Biochemist: The target is a DUF86 domain-containing protein from Bacteroidota.

Its sequence: MGIDKDLFRLTHIKDCIEKINKLVTLLNNYERFESHWIEQDALIRNFEIIGEASSHISDNLKTKYPEVVWKEMKAMRNFMTHEYFGLQLDTIWETAVNDIPVLEKQIIEIINDLS

The starting minibinder: SKEEIRKELKAIELKSMFRESIERFLAGEITPREFVKKAREILLADDSLEPEVAELIHEINDAAVEHALEDGSLNVEKFKERVREAYEKLLNQ

Predicted complex (target, then binder):
Amino acid sequence: MGIDKDLFRLTHIKDCIEKINKLVTLLNNYERFESHWIEQDALIRNFEIIGEASSHISDNLKTKYPEVVWKEMKAMRNFMTHEYFGLQLDTIWETAVNDIPVLEKQIIEIINDLS
Amino acid sequence: SKEEIRKELKAIELKSMFRESIERFLAGEITPREFVKKAREILLADDSLEPEVAELIHEINDAAVEHALEDGSLNVEKFKERVREAYEKLLNQ
Repeated sequence: MGIDKDLFRLTHIKDCIEKINKLVTLLNNYERFESHWIEQDALIRNFEIIGEASSHISDNLKTKYPEVVWKEMKAMRNFMTHEYFGLQLDTIWETAVNDIPVLEKQIIEIINDLS
Repeated sequence: SKEEIRKELKAIELKSMFRESIERFLAGEITPREFVKKAREILLADDSLEPEVAELIHEINDAAVEHALEDGSLNVEKFKERVREAYEKLLNQ
């Protein structure tokens, strides 16, 4: 039961990562991200989904892959639900650009191991 | 079971909230930004949301991005067309 549900959750996380990557490419830079509310909302939504899905990943899987920042992923939901202006926006953008590529590789590896 | 009944009632509630939000948006009662935010809240509210409804919410979010203009505004008429399509699918479920 846990592995099947974990795989569904991981696949959902992977899909959100792909959407984040497309949005980052479309925006190209922070200045466009800061001024484009539609893409802001889309990016935030995908982070919130990642956070929610990660909170339901089994403890057994989290223990098996301790290099993955499970707590920081879970916190994405709570962090991203605050309505802030400039400071929060730059943290969101930096997470999408710098942290998501690392997470993507880790999530793909786990999915391949479970398949 | 009681848990299955509670999940079904929640799914009906969420679907009704989504339908109502579409109707308010198409009537001009809420802005596109308010509508997109509401749809996101419904998507994240509970795991009981019908998969078909969740898919319609994803389609609406994708449509907003597809019809986003270079200056960051939305092509509201094209977006409304996509929302009407989702609404028809919702009503035919």

Structural biologist: All structures and binding outcomes here are computed predictions, not measurements.

Biochemist: Binder Met17, in helix 1, has no stable target contact. Would Met17→Gln disrupt binding?

Structural biologist: No, predicted binding looks undisturbed. Gln17 doesn't engage the target either, and the starting sequence remains the working design.

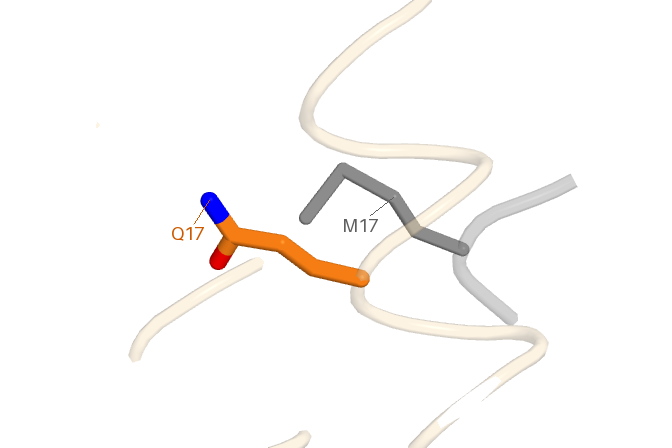
Met17→Gln, with the old side chain gray and the new orange; target residues, blue in close-ups, are too distant to appear. Throughout, dashed lines are the polar contacts of just the one model drawn; the description keeps to bonds found in a majority of the models.

Biochemist: Leu44, in binder helix 2, rests against target Glu48 and Ile49. What would you expect from Leu44→Phe?

Structural biologist: Stronger predicted binding, so Phe44 enters the working design. It keeps both partners, probably covering them more fully with its ring. Binder Pro32, Val36 and Arg40 gain packing against target Trp37, Asp41 and Ile44 respectively, while binder Val65 loosens from target Leu23.

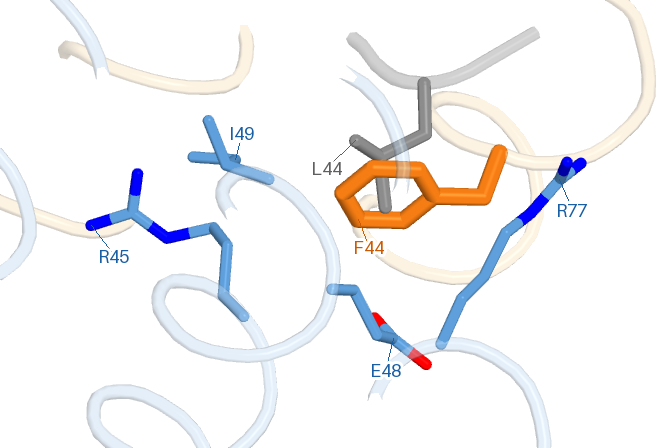
Leu44→Phe beside target Arg45, Glu48, Ile49 and Arg77.

Biochemist: Binder Leu43 lies against target Arg45; in the binder's loops, Asp47 grazes target Glu52 and Leu74 meets target Ile38. Does combining Leu43→Phe, Asp47→Val and Leu74→Phe gain or lose affinity?

Structural biologist: It loses a great deal of predicted affinity, and no reliable binding arrangement emerges. The rings may crowd sites that fit leucine, but I can't separate the mutations.

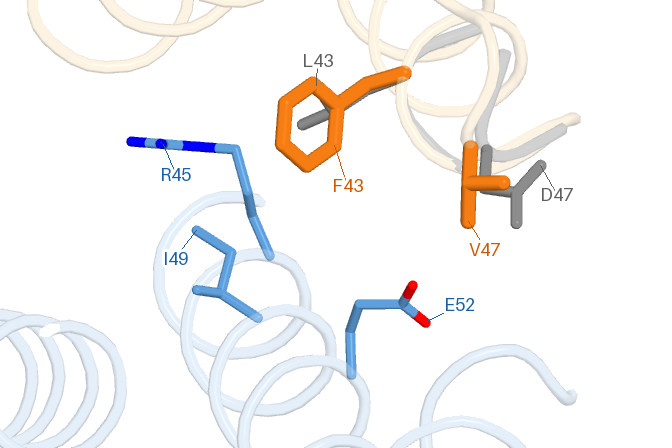
Leu43→Phe and Asp47→Val overlaid on the earlier pose, with target Arg45, Ile49 and Glu52.

Biochemist: Binder Val36 touches target Trp37 and Asp41. Loop residue Glu70 pairs with target Arg32 and makes a backbone hydrogen bond to target His36, which binder Gly72 skims. Any penalty from Val36→Tyr, Glu70→Trp and Gly72→Lys?

Structural biologist: Yes, a large predicted penalty. The mutant can't be placed with confidence, possibly because of added bulk and the lost salt bridge.

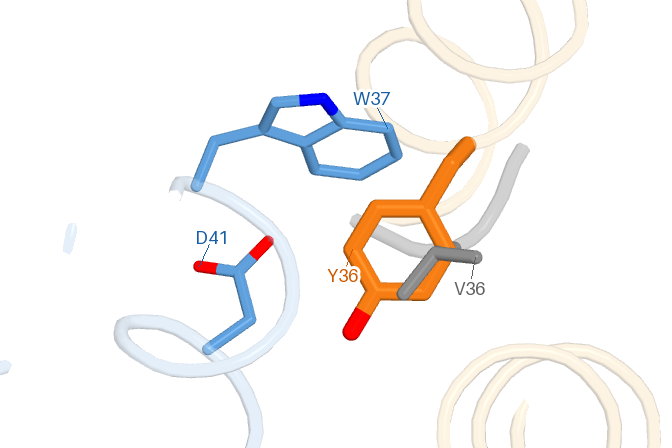
Val36→Tyr beside target Trp37 and Asp41.

Biochemist: Ser73, in that binder loop, brushes target Ile38. Would Ser73→Val disrupt binding?

Structural biologist: Yes, modelled binding weakens. Val73 makes the same marginal contact, so the contacts don't explain it.

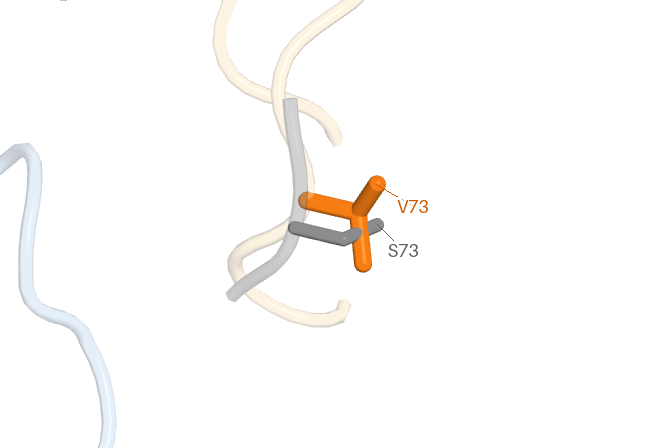
Ser73→Val, with no target residue near enough to show.

Biochemist: Binder Arg33 leans on target Trp37, helix 3 residues His58 and Asn61 hydrogen-bond to target Arg45, and Ser73 borders target Ile38. What should Arg33→Glu, His58→Leu, Asn61→Phe and Ser73→Gln do?

Structural biologist: They are expected to weaken binding greatly, leaving no dependable pose. Leucine and phenylalanine side chains can't hydrogen-bond to Arg45, which may contribute.

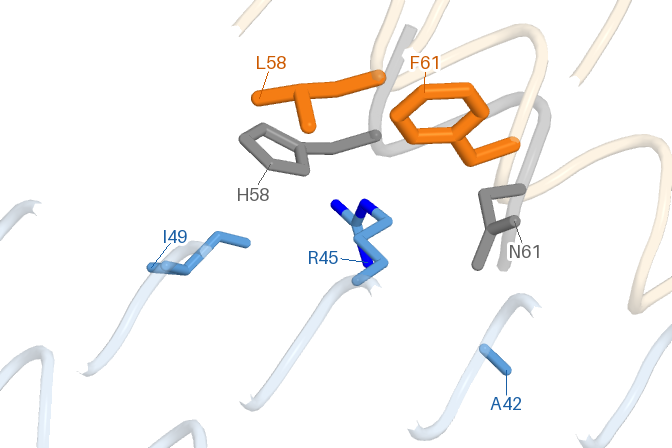
Asn61→Phe and His58→Leu beside target Ala42, Arg45 and Ile49.

Biochemist: Binder Arg33 contacts target Trp37, Asp62 forms a salt bridge with target Arg45, and Val65 just reaches target Leu23, Ile38 and Ala42. Does affinity rise or fall with Arg33→Lys, Asp62→Gln and Val65→Leu?

Structural biologist: Neither; computed affinity is about conserved, and the working design stays. Lys33 retains its contact, Gln62 loses the bridge, and Leu65 settles against target Ile38, Glu39 and Ala42. Added packing may offset the lost charge pair.

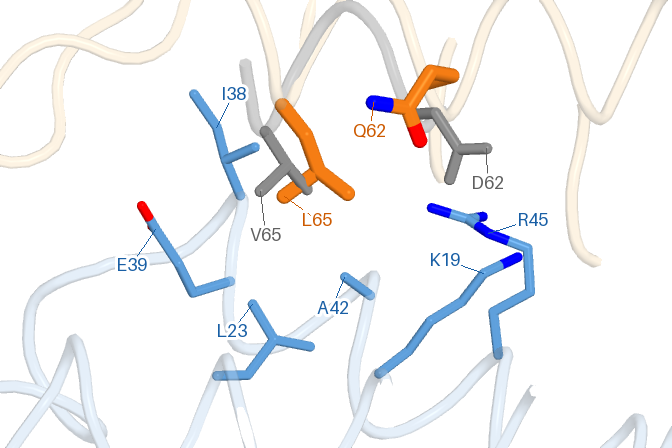
Val65→Leu and Asp62→Gln with target Ile38, Glu39, Ala42 and Arg45.

Biochemist: Binder Asn61 both packs against and hydrogen-bonds to target Arg45. Any penalty from Asn61→Asp?

Structural biologist: Yes, a penalty is predicted. Asp61 forms a salt bridge with Arg45, but binder Pro32 and Val36 lose their packing against target Trp37, and Val36 against target Asp41. The new pair may shift the binder at helix 2's expense.

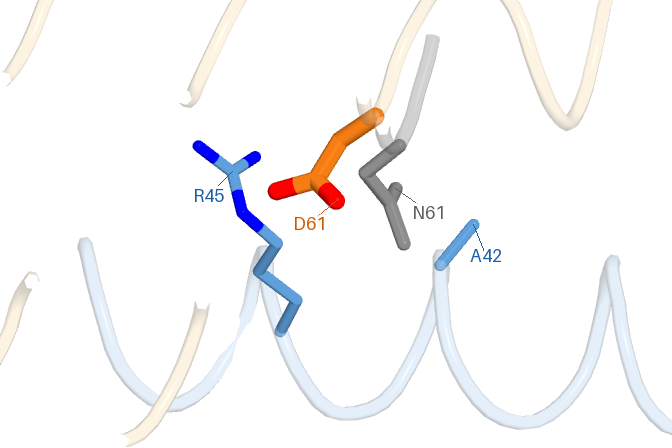
Asn61→Asp beside target Ala42 and Arg45.

Biochemist: Binder Leu9 and Glu50 lack lasting target contacts, while Asn61 holds target Arg45. Would Leu9→Glu, Glu50→Leu and Asn61→Ser disrupt binding?

Structural biologist: No, they enhance predicted binding, and all three are carried forward. Only Ser61 touches the target, meeting Arg45 without the hydrogen bond. A small neutral residue may fit better there, though its effect isn't isolated.

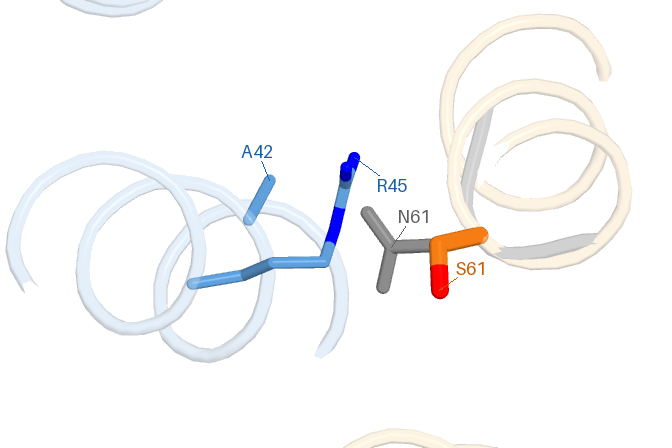
Asn61→Ser beside target Ala42 and Arg45.

Biochemist: Binder Val36 contacts target Trp37 and Asp41, and Phe44 covers target Glu48 and Ile49. Binder Lys37 and Asp71 graze target Asp41 and His36 respectively. What do you expect from Val36→Glu, Lys37→Asp, Phe44→Asn and Asp71→Glu?

Structural biologist: Far weaker predicted binding, with the binder's placement uncertain. The new acids probably repel target Asp41, and asparagine offers little of phenylalanine's packing surface.

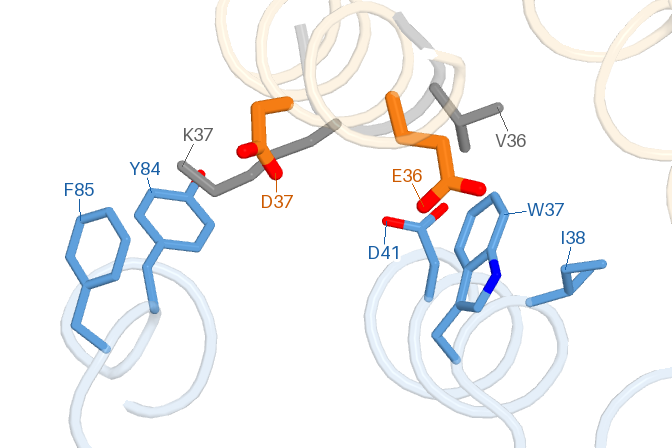
Val36→Glu and Lys37→Asp overlaid on the earlier pose, near target Trp37, Ile38 and Asp41.

Biochemist: Binder Pro32 sits on target Trp37, Phe44 on target Glu48 and Ile49, and Val65 lightly against target Ile38. Gly72's backbone hydrogen-bonds to target His36. Is affinity gained or lost with Pro32→Trp, Phe44→Leu, Val65→Met and Gly72→Tyr?

Structural biologist: Much predicted affinity is lost, and no convincing complex emerges. This reverses the helpful mutation at 44, and large rings may not fit where proline and glycine sit.

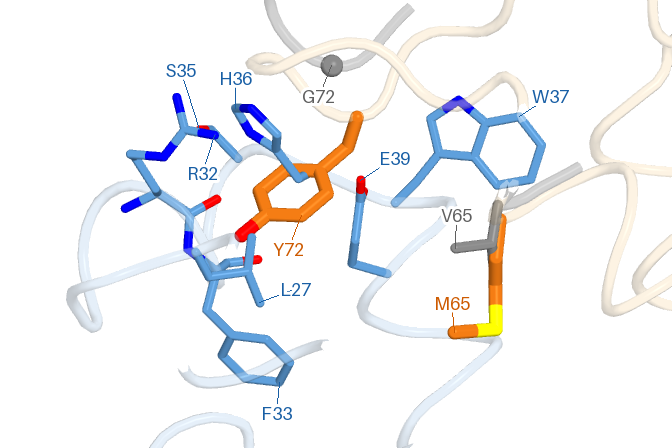
Gly72→Tyr and Val65→Met overlaid on the earlier pose, near target Arg32, His36, Trp37 and Glu39.

Biochemist: Binder His58 hydrogen-bonds to target Arg45 and touches target Ile49; binder Glu8, Ala39 and Leu69 make no consistent contact. Any penalty from Glu8→Met, Ala39→Leu, His58→Asn and Leu69→Lys?

Structural biologist: None; it's a predicted bonus, and all four join the working design. Asn58 keeps the hydrogen bond but drops the Ile49 contact, and the others stay off the target. The contacts don't account for the gain.

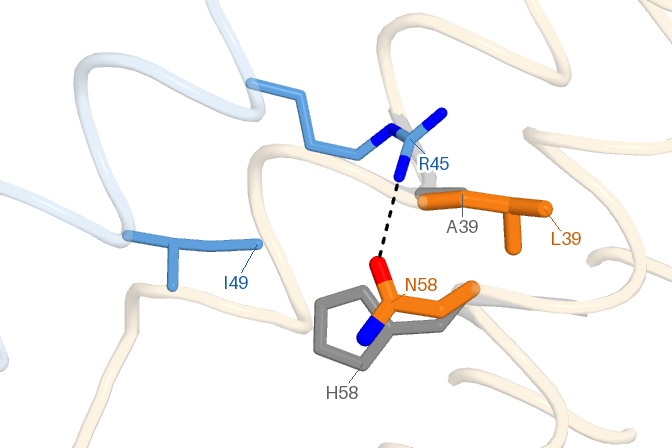
His58→Asn and Ala39→Leu with target Arg45 and Ile49.

Biochemist: Binder Arg33 rests on target Trp37 and Ser73 skims target Ile38, while binder Leu14 and Ala45 have no regular target partner. Would Leu14→Asn, Arg33→Glu, Ala45→Gly and Ser73→Glu disrupt binding?

Structural biologist: Yes, computed binding weakens. Glu33 and Glu73 keep those contacts, and binder Phe44 and Glu70 even add some. The cost might lie within the binder, since glycine and asparagine favor helices less than the residues they replace.

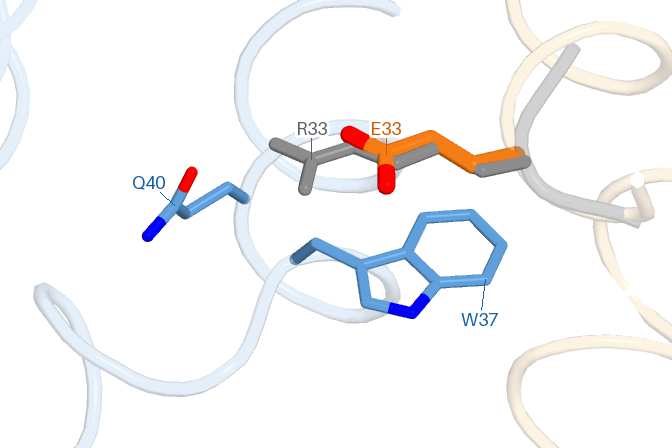
Arg33→Glu beside target Trp37 and Gln40.

Biochemist: Binder Arg40, in helix 2, forms salt bridges with target Asp41 and Glu48. Asn58 bonds to target Arg45, and Leu74 meets target Ile38, which Val65 brushes. What should Arg40→Phe, Asn58→Ile, Val65→Ile and Leu74→Phe do?

Structural biologist: Weaken predicted binding severely, with no trustworthy pose. Removing polar partners from three charged target residues is a plausible cause.

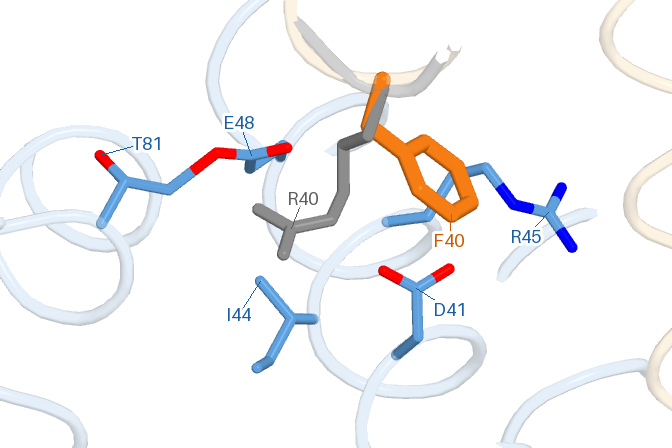
Arg40→Phe overlaid on the earlier pose, with target Asp41, Ile44, Arg45 and Glu48.

Biochemist: Binder Phe44 covers target Glu48 and Ile49, with a backbone hydrogen bond to target Arg77. Does the Phe44→Tyr mutant gain or lose affinity?

Structural biologist: It loses predicted affinity. Tyr44 keeps the backbone bond but lies against target Arg77 and Met80 instead, and binder Arg40 loses packing with target Glu48. The hydroxyl may be hard to accommodate at the original site.

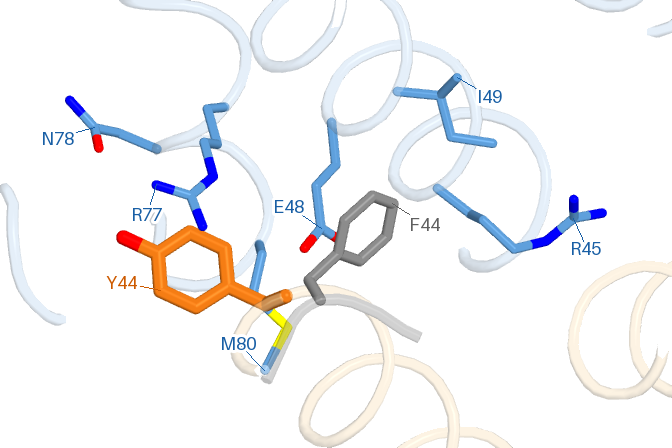
Phe44→Tyr with target Glu48, Ile49, Arg77 and Met80.

Biochemist: Binder Arg40 bridges target Asp41 and Glu48, Asp47 sits near the like-charged target Glu52, and Ala64 grazes target Ile38. Any penalty from Arg40→Leu, Asp47→Thr and Ala64→Val?

Structural biologist: None predicted, and no bonus, so the working design stays. But the pose changes: Leu40 meets target Met76, Phe79 and Thr91, Thr47 meets target Glu72, and Val64 meets target Phe79, His82 and Phe85. This more hydrophobic arrangement doesn't show that Arg40 is dispensable in the original one.

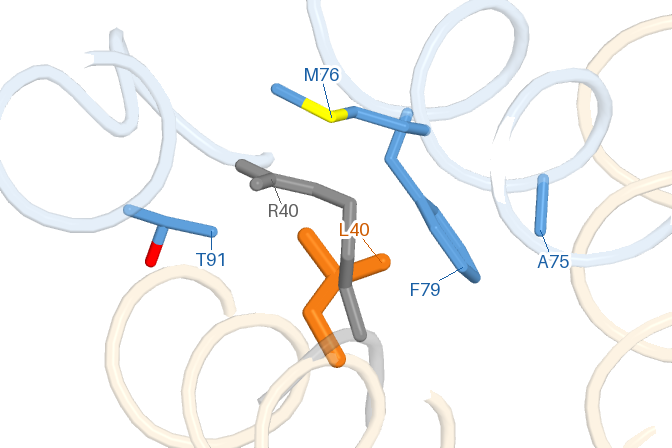
Arg40→Leu, with the old binder overlaid on the new pose, near target Ala75, Met76, Phe79 and Thr91.

Biochemist: Binder Ser61 nestles against target Arg45. Would Ser61→Trp disrupt binding?

Structural biologist: Yes, predicted binding falls sharply. Trp61 still touches Arg45, but binder Arg40 loses its packing against target Asp41, Ile44 and Arg45. The bulky ring probably wedges the surfaces apart.

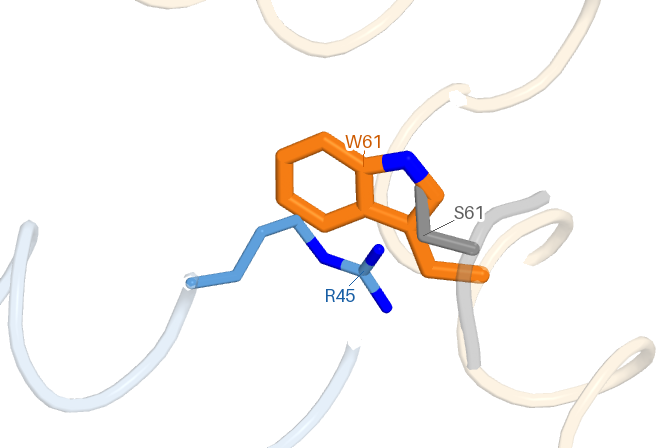
Ser61→Trp beside target Arg45.

Biochemist: Which design comes out best overall?

Structural biologist: The one carrying Glu8→Met, Leu9→Glu, Ala39→Leu, Leu44→Phe, Glu50→Leu, His58→Asn, Asn61→Ser and Leu69→Lys. It is predicted to bind far better than the start, with a confidently modelled interface.

Its sequence: SKEEIRKMEKAIELKSMFRESIERFLAGEITPREFVKKLREILFADDSLLPEVAELINEISDAAVEHAKEDGSLNVEKFKERVREAYEKLLNQ

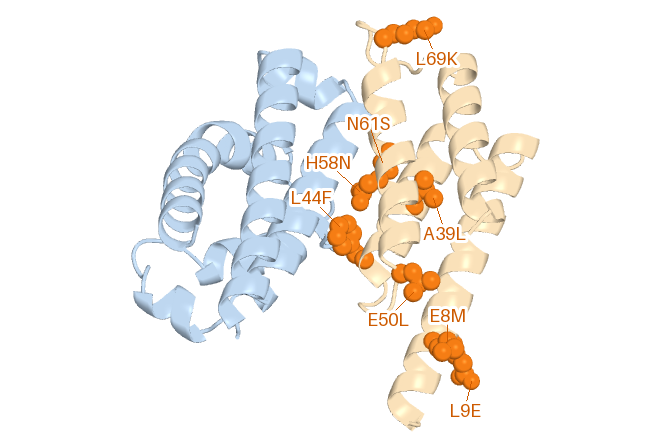
The final complex, with the target pale blue, the binder pale orange and side chains that differ from the start as orange spheres.

Biochemist: What does this target want from a binder?

Structural biologist: The predictions favor a helix presenting Arg40 to target Asp41 and Glu48, and Phe44, in preference to leucine or tyrosine, to target Glu48 and Ile49. Around target Arg45, they favor Leu43 for packing, a hydrogen-bonding residue at 58 and a small neutral one at 61. Binder Asp62 adds salt bridges to target Lys19 and Arg45, though it may be replaceable.

Binder Pro32, Arg33 and Val36 cover target Trp37, nonpolar Ala68 and Leu74 cover target Ile38, and Glu70 makes a backbone hydrogen bond to target His36.

The predictions disfavor aspartate or tryptophan at binder position 61 and valine at 73. Less certainly, because those mutations come in groups, they also disfavor acids facing target Asp41, hydrophobic replacements for target Arg45's polar partners, and large rings in the binder loop from 70 to 74.